# Designing a minibinder against heptosyltransferase RfaQ

The target is lipopolysaccharide core heptosyltransferase RfaQ from Bacteroidales.

Target sequence: MLNFTSLYGDSKGNLEAVQHIVGQKGTQKWIGIAPFAKHKGKIYPLELQEKVVAHFAANPEVRVFLFGGGKEEENCFAEWVNKYPAVVSLAGKLNMSTELALMSHLDVMLSMDSANMHLASLVNIPVVSVWGATHPYAGFMGWKQLPTNAIQLDMPCRPCSVFGQKPCYRGDYACLNDIKPEKVISRIEGLVG

Starting binder sequence: SRRLYREFRREVDEIVEKVRERIRRVVESGDEDTNEEIEEIVKEMFEAIMEVRRKHLERLQRQ

All structures and outcomes here are computed predictions, and none has been tested by experiment.

## Step 1

What happens when the binder receives D13W/E17V in helix 1 and E39V in helix 2?

Result: The calculation strongly disfavors the set, so the starting design remains the parent, the best design so far. W13 still lies against target W143 and also reaches K144, but V17 only grazes W143. V39 keeps the contact with target M96. Binder R9 loses its hydrogen bond to the target M141 backbone, while binder R53 gains a salt bridge to D113. No single substitution can be blamed.

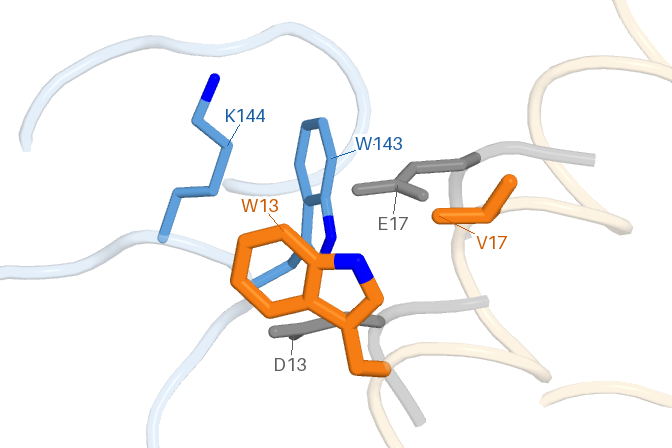
D13W/E17V beside target W143 and K144, with old side chains gray, new ones orange and target residues blue. Here and below, any dashes link polar atoms that lie close in one sampled model; only those that persist from model to model count as bonds in the text.

## Step 2

How does the binder fare with V16K/I23L in helix 1 and V42Q in helix 2?

Result: The modelled interaction gets much weaker, and the set is dropped. In the parent, V16 rests on target W143, I23 on F4 and Y8, and V42 on M96. The variant cannot be placed reliably. Putting charged or polar groups at two hydrophobic contacts is a plausible cause.

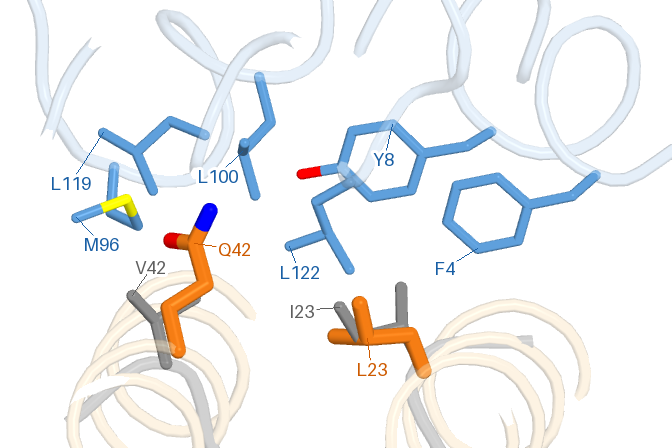
V42Q/I23L laid onto the parent's pose, near target F4, Y8, M96 and L122.

## Step 3

What does D13M/E17I/I23L, all in helix 1, do?

Result: This combination is disfavored by the calculation, and the parent stays. M13 keeps the contact with target W143, but I17 has no steady partner. L23 holds on to target F4 and trades Y8 for L122, and binder R9 loses its backbone hydrogen bond. Reduced packing against the aromatic rings may contribute, though the three effects cannot be separated.

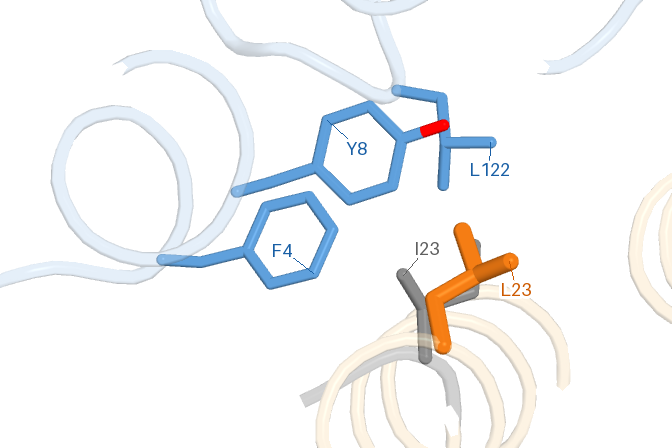
I23L with target F4, Y8 and L122.

## Step 4

What is the effect of R53V alone, in helix 2?

Result: The modelled interaction weakens sharply, so R53 is retained. The arginine lies against target F140, whereas the valine ends up by target L7 as the whole binder shifts. This suggests that the long, charged side chain helps fix the binder's position in a way that a short, branched one cannot.

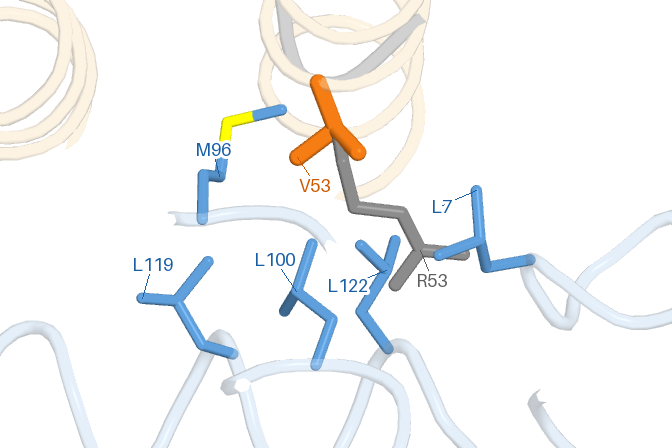
R53V, with the old binder laid onto the new pose, near target L7, M96, L100, L119 and L122.

## Step 5

How does D13E in helix 1 fare together with N35H/V42Q in helix 2?

Result: The set is heavily disfavored by the calculation and is discarded. In the parent, D13 touches target W143, V42 touches M96, and N35 hydrogen-bonds to N95 and the backbone of M96 and S97. The variant has no dependable pose. A histidine ring may fit that polar site poorly, but V42Q, shared with step 2, is also a suspect.

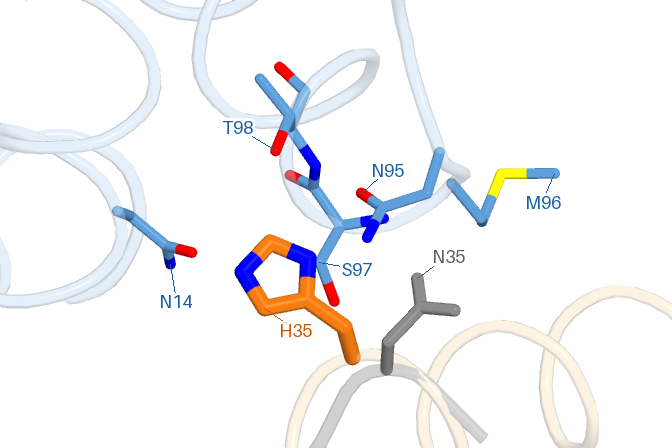
N35H laid onto the parent's pose, near target N95, M96 and S97.

## Step 6

What follows from H56K, near the end of helix 2?

Result: The modelled interaction gets stronger, and this variant becomes the parent. H56 only brushes target Y137 and A138, while K56 hydrogen-bonds to the Y137 backbone. Lysine's flexible chain probably carries its amino group to a carbonyl that histidine cannot easily reach. Elsewhere, binder F8 moves from target G139 to F140, V12 also meets F140, and E17 gains a hydrogen bond to W143.

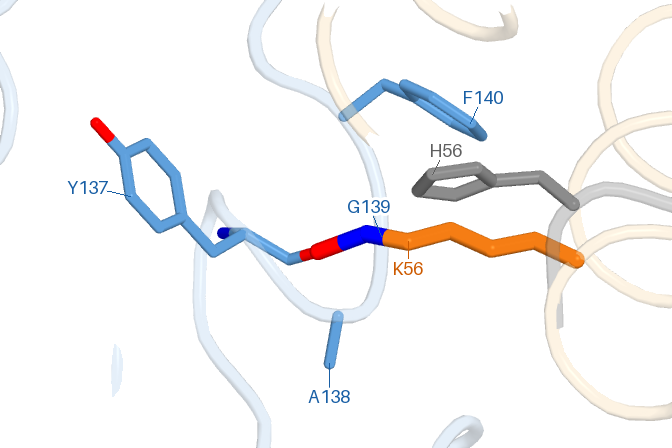
H56K beside target Y137, A138, G139 and F140.

## Step 7

What happens with E17A in helix 1 and N35L/E39R in helix 2?

Result: The calculation disfavors these by a wide margin, and the H56K parent stands. No trustworthy pose emerges. The substitutions remove the groups that hydrogen-bond to target W143 and around S97, and reverse the charge next to M96. Leucine's side chain cannot replace asparagine's hydrogen bonds, which may be part of the cost.

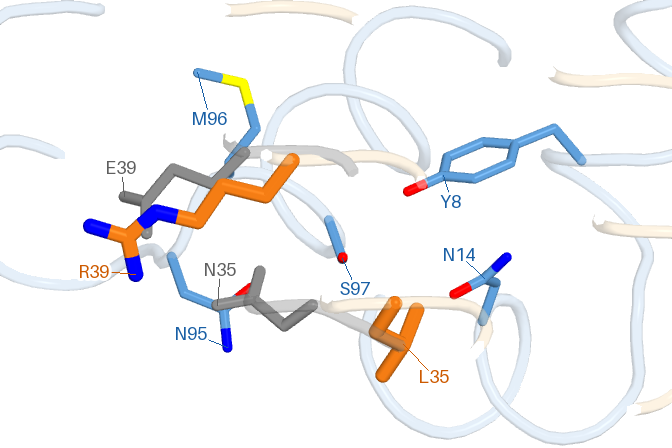
N35L/E39R near target Y8, N95, M96 and S97.

## Step 8

How does the binder respond to R20Y in helix 1 with I49M/R53P in helix 2?

Result: A much weaker modelled interaction leaves the parent in place. Y20 keeps the packing on target F4, L122 and W143, but hydrogen-bonds to the backbone of L2 and F4 instead of L122. M49 adds target F140 to its H118 contact.

R53 in this parent forms a salt bridge with target D113, hydrogen-bonds to the V162 backbone and touches G139, F140, V162 and F163. P53 keeps only F140, and proline also tends to distort helices. Given step 4, losing this arginine is a likely cause, though not an isolated one.

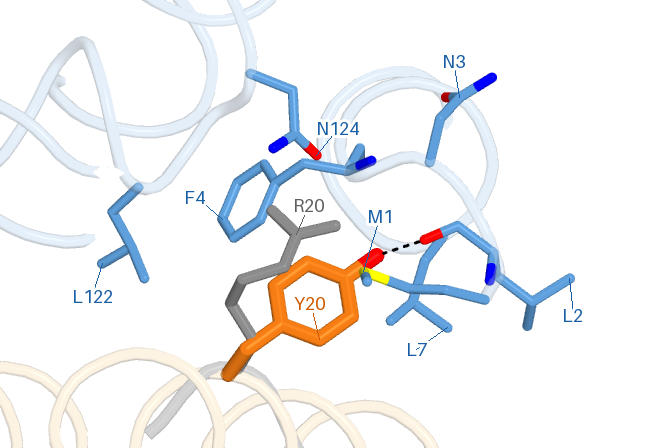
R20Y among target L2, F4, L7 and L122.

## Step 9

What comes of V12F in helix 1 with F46L/V52L in helix 2?

Result: The calculation favors the trio, and all three are carried into the new parent. V12 touches only target F140, whereas F12 spans H118, F140, G142 and W143. L46 keeps target A115 but gives up H118 and L119, and L52 stays on F140. Binder K56 adds contact with target A138 and a hydrogen bond to the G139 backbone. The ring at position 12 may fill the aromatic site better, but the credit belongs to the set.

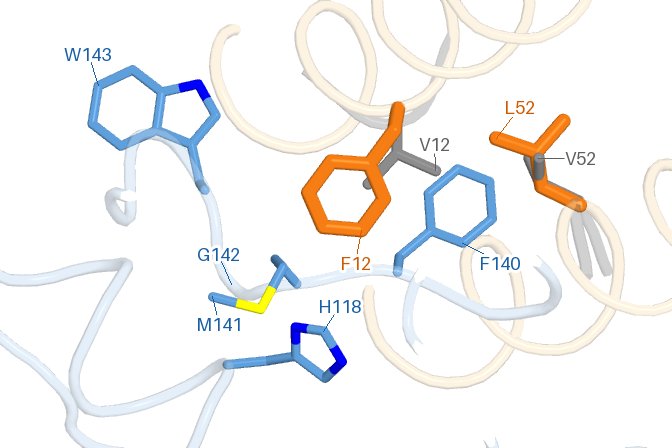
V12F/V52L with target H118, F140, G142 and W143.

## Step 10

What do E17I/V27L in helix 1 and N35D in helix 2 do together?

Result: The modelled interaction is about as strong as before, so the parent is kept. I17 lies on target W143 as E17 does, and L27 reaches L7 as well as Y8. D35 replaces the backbone hydrogen bonds to target M96 and S97 with hydrogen bonds to N95 and S97. The roles appear largely preserved.

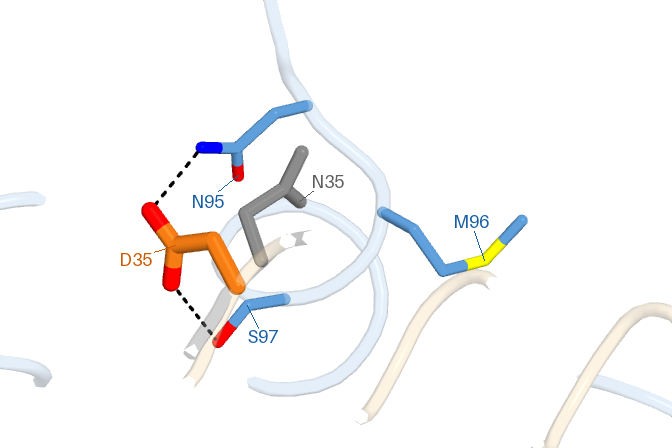
N35D beside target N95, M96 and S97.

## Step 11

What does V27L in helix 1 do by itself?

Result: The calculation has no clear preference, and V27 stays. Both side chains rest against target Y8, and the L7 contact of step 10 does not recur. Either aliphatic residue seems sufficient here.

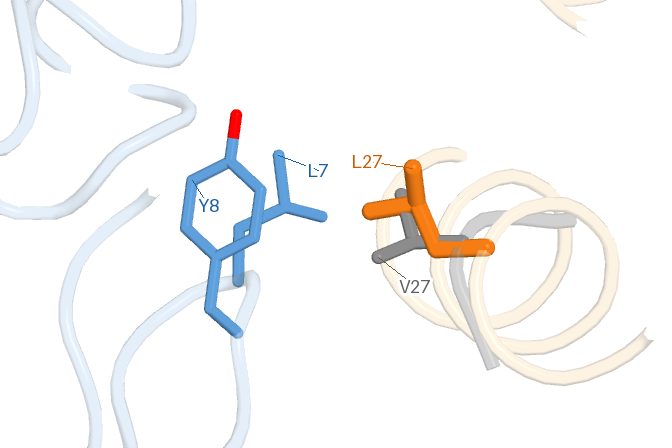
V27L near target L7 and Y8.

## Step 12

How does N35D in helix 2 fare alone?

Result: It is neither favored nor disfavored, and is not adopted. D35 again hydrogen-bonds to target N95 and S97 in place of asparagine's backbone bonds. Binder I38 picks up target S97, and Y5 bonds to Y137. Aspartate matches asparagine in size and accepts hydrogen bonds, which probably explains the even trade.

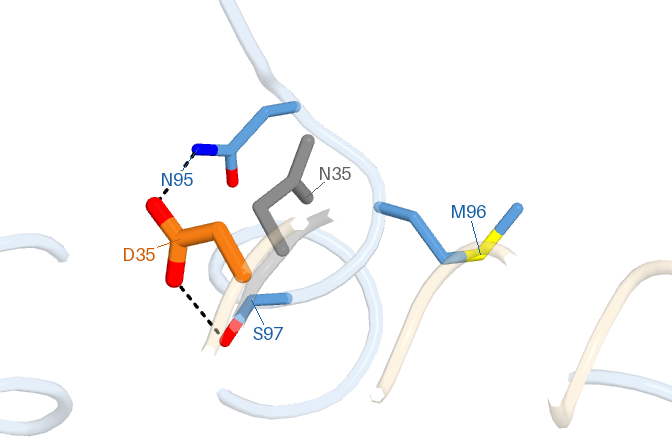
N35D with target N95, M96 and S97.

## Step 13

What is the effect of E21R in helix 1, D31T in the connecting loop and V42A in helix 2?

Result: The modelled interaction is essentially unchanged, as is the choice of parent. Positions 21 and 31 make no lasting target contact before or after. V42 packs against target M96, while A42 only skims M96, L100 and L119. Binder N35 loses its backbone hydrogen bonds, but binder I38, K43 and M45 gain contacts with Y8, M96 and H118 respectively, perhaps compensating.

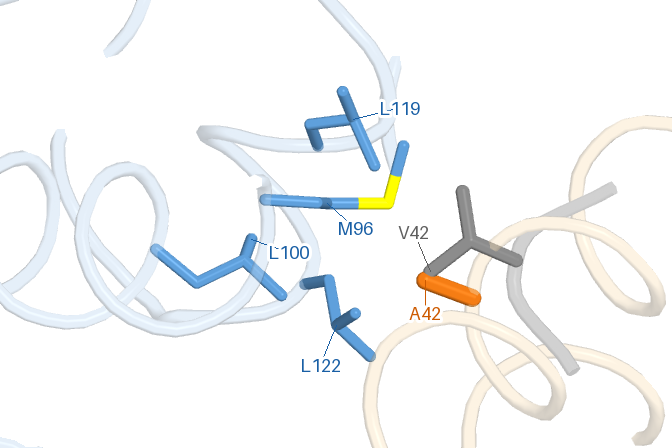
V42A near target M96, L100, L119 and L122.

## Step 14

What happens with R54L in helix 2?

Result: The calculation rates the two designs about equally, so R54 remains. Arginine and leucine both lie against target F163. The contact probably depends on the hydrocarbon part of the side chain rather than its charge.

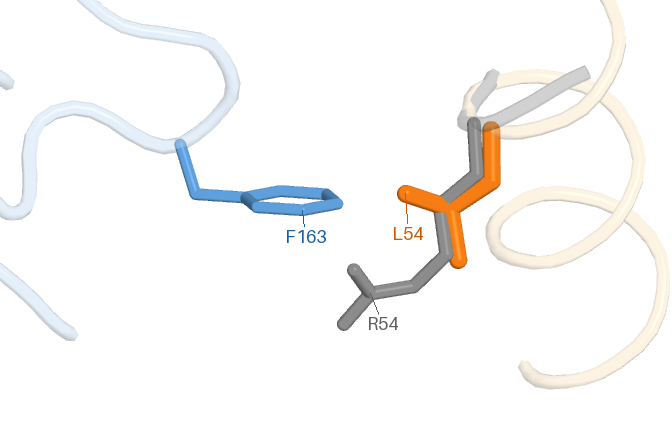
R54L beside target F163.

## Step 15

What does E17I in helix 1 do on its own?

Result: The modelled interaction holds level, and the parent is retained. Isoleucine takes over glutamate's packing on target W143, so an acid seems unnecessary here. Binder Y5 and M45 gain contacts with target Y137 and H118. Binder R9 loses its hydrogen bond to M141 at no net cost, so that loss alone is a poor explanation for steps 1 and 3.

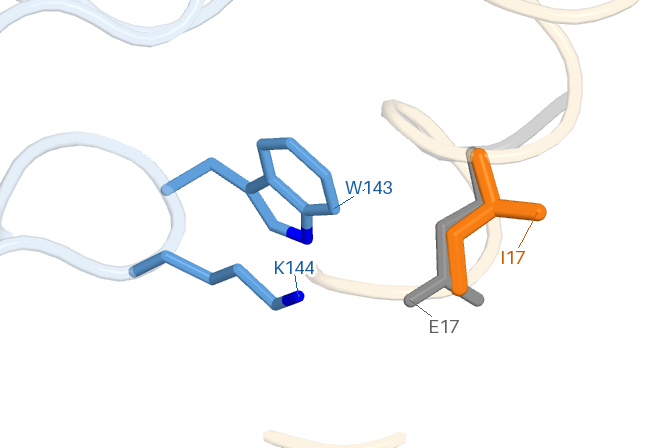
E17I near target W143 and K144.

## Step 16

How does the binder fare with K43R in helix 2?

Result: The calculation is indifferent, and K43 is kept. Neither residue touches the target consistently, and both carry a positive charge, so little changes at the interface.

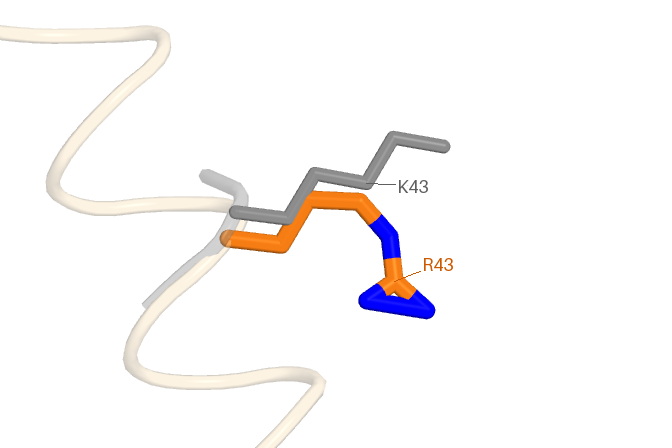
K43R, with no target residue close enough to be drawn.

## Step 17

What follows from F12H in helix 1?

Result: The modelled interaction is neither clearly stronger nor weaker, and F12 stays. H12 keeps target F140, G142 and W143 but loses H118, which binder M45 now touches. Binder R9 again loses its backbone hydrogen bond. A flat ring may matter more here than a fully hydrophobic one.

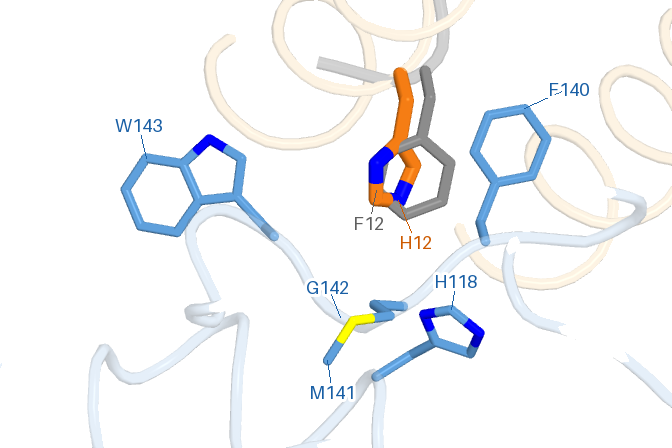
F12H among target H118, F140, G142 and W143.

## What this target wants from a binder

The best design comes from step 9 and carries V12F/F46L/V52L/H56K. Its interface is confidently predicted, and the calculation strongly favors it over the start.

Final binder sequence: SRRLYREFRREFDEIVEKVRERIRRVVESGDEDTNEEIEEIVKEMLEAIMELRRKKLERLQRQ

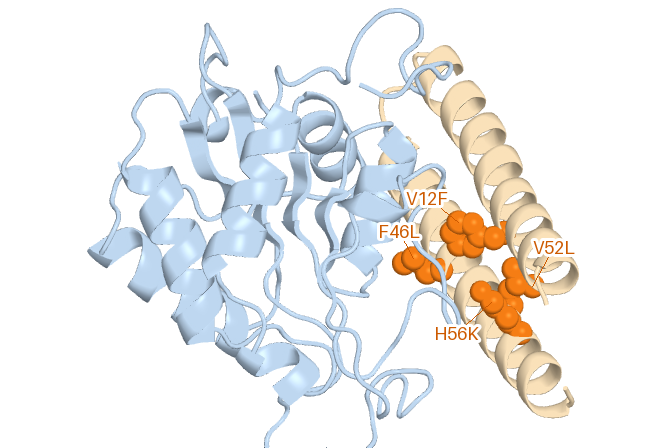
The final complex, with the target pale blue, the binder pale orange and side chains that differ from the start as orange spheres.

The predictions favor long, basic side chains at binder positions 53 and 56. R53 pairs with target D113 and bonds to the V162 backbone, while K56 bonds to the backbone of Y137 and G139. Both are supported by single substitutions.

They also favor covering target H118, F140 and W143. A ring at binder position 12, either phenylalanine or histidine, suits this site, alongside leucines at 46 and 52. Binder V16 and R20 add packing on W143, and R20 also bonds to the L122 backbone, although neither is tested alone.

Near target N95, M96 and S97, the predictions accept a small hydrogen-bonding residue at binder position 35, asparagine or aspartate, and a small nonpolar one at 42. Positions 17, 27, 43 and 54 tolerate the substitutions tried singly, without gain.

The clearest thing to avoid is replacing R53 with a short, uncharged residue. Lysine at 16, histidine or leucine at 35 and glutamine at 42 also call for caution, though they appear only within combinations that the calculation strongly disfavors.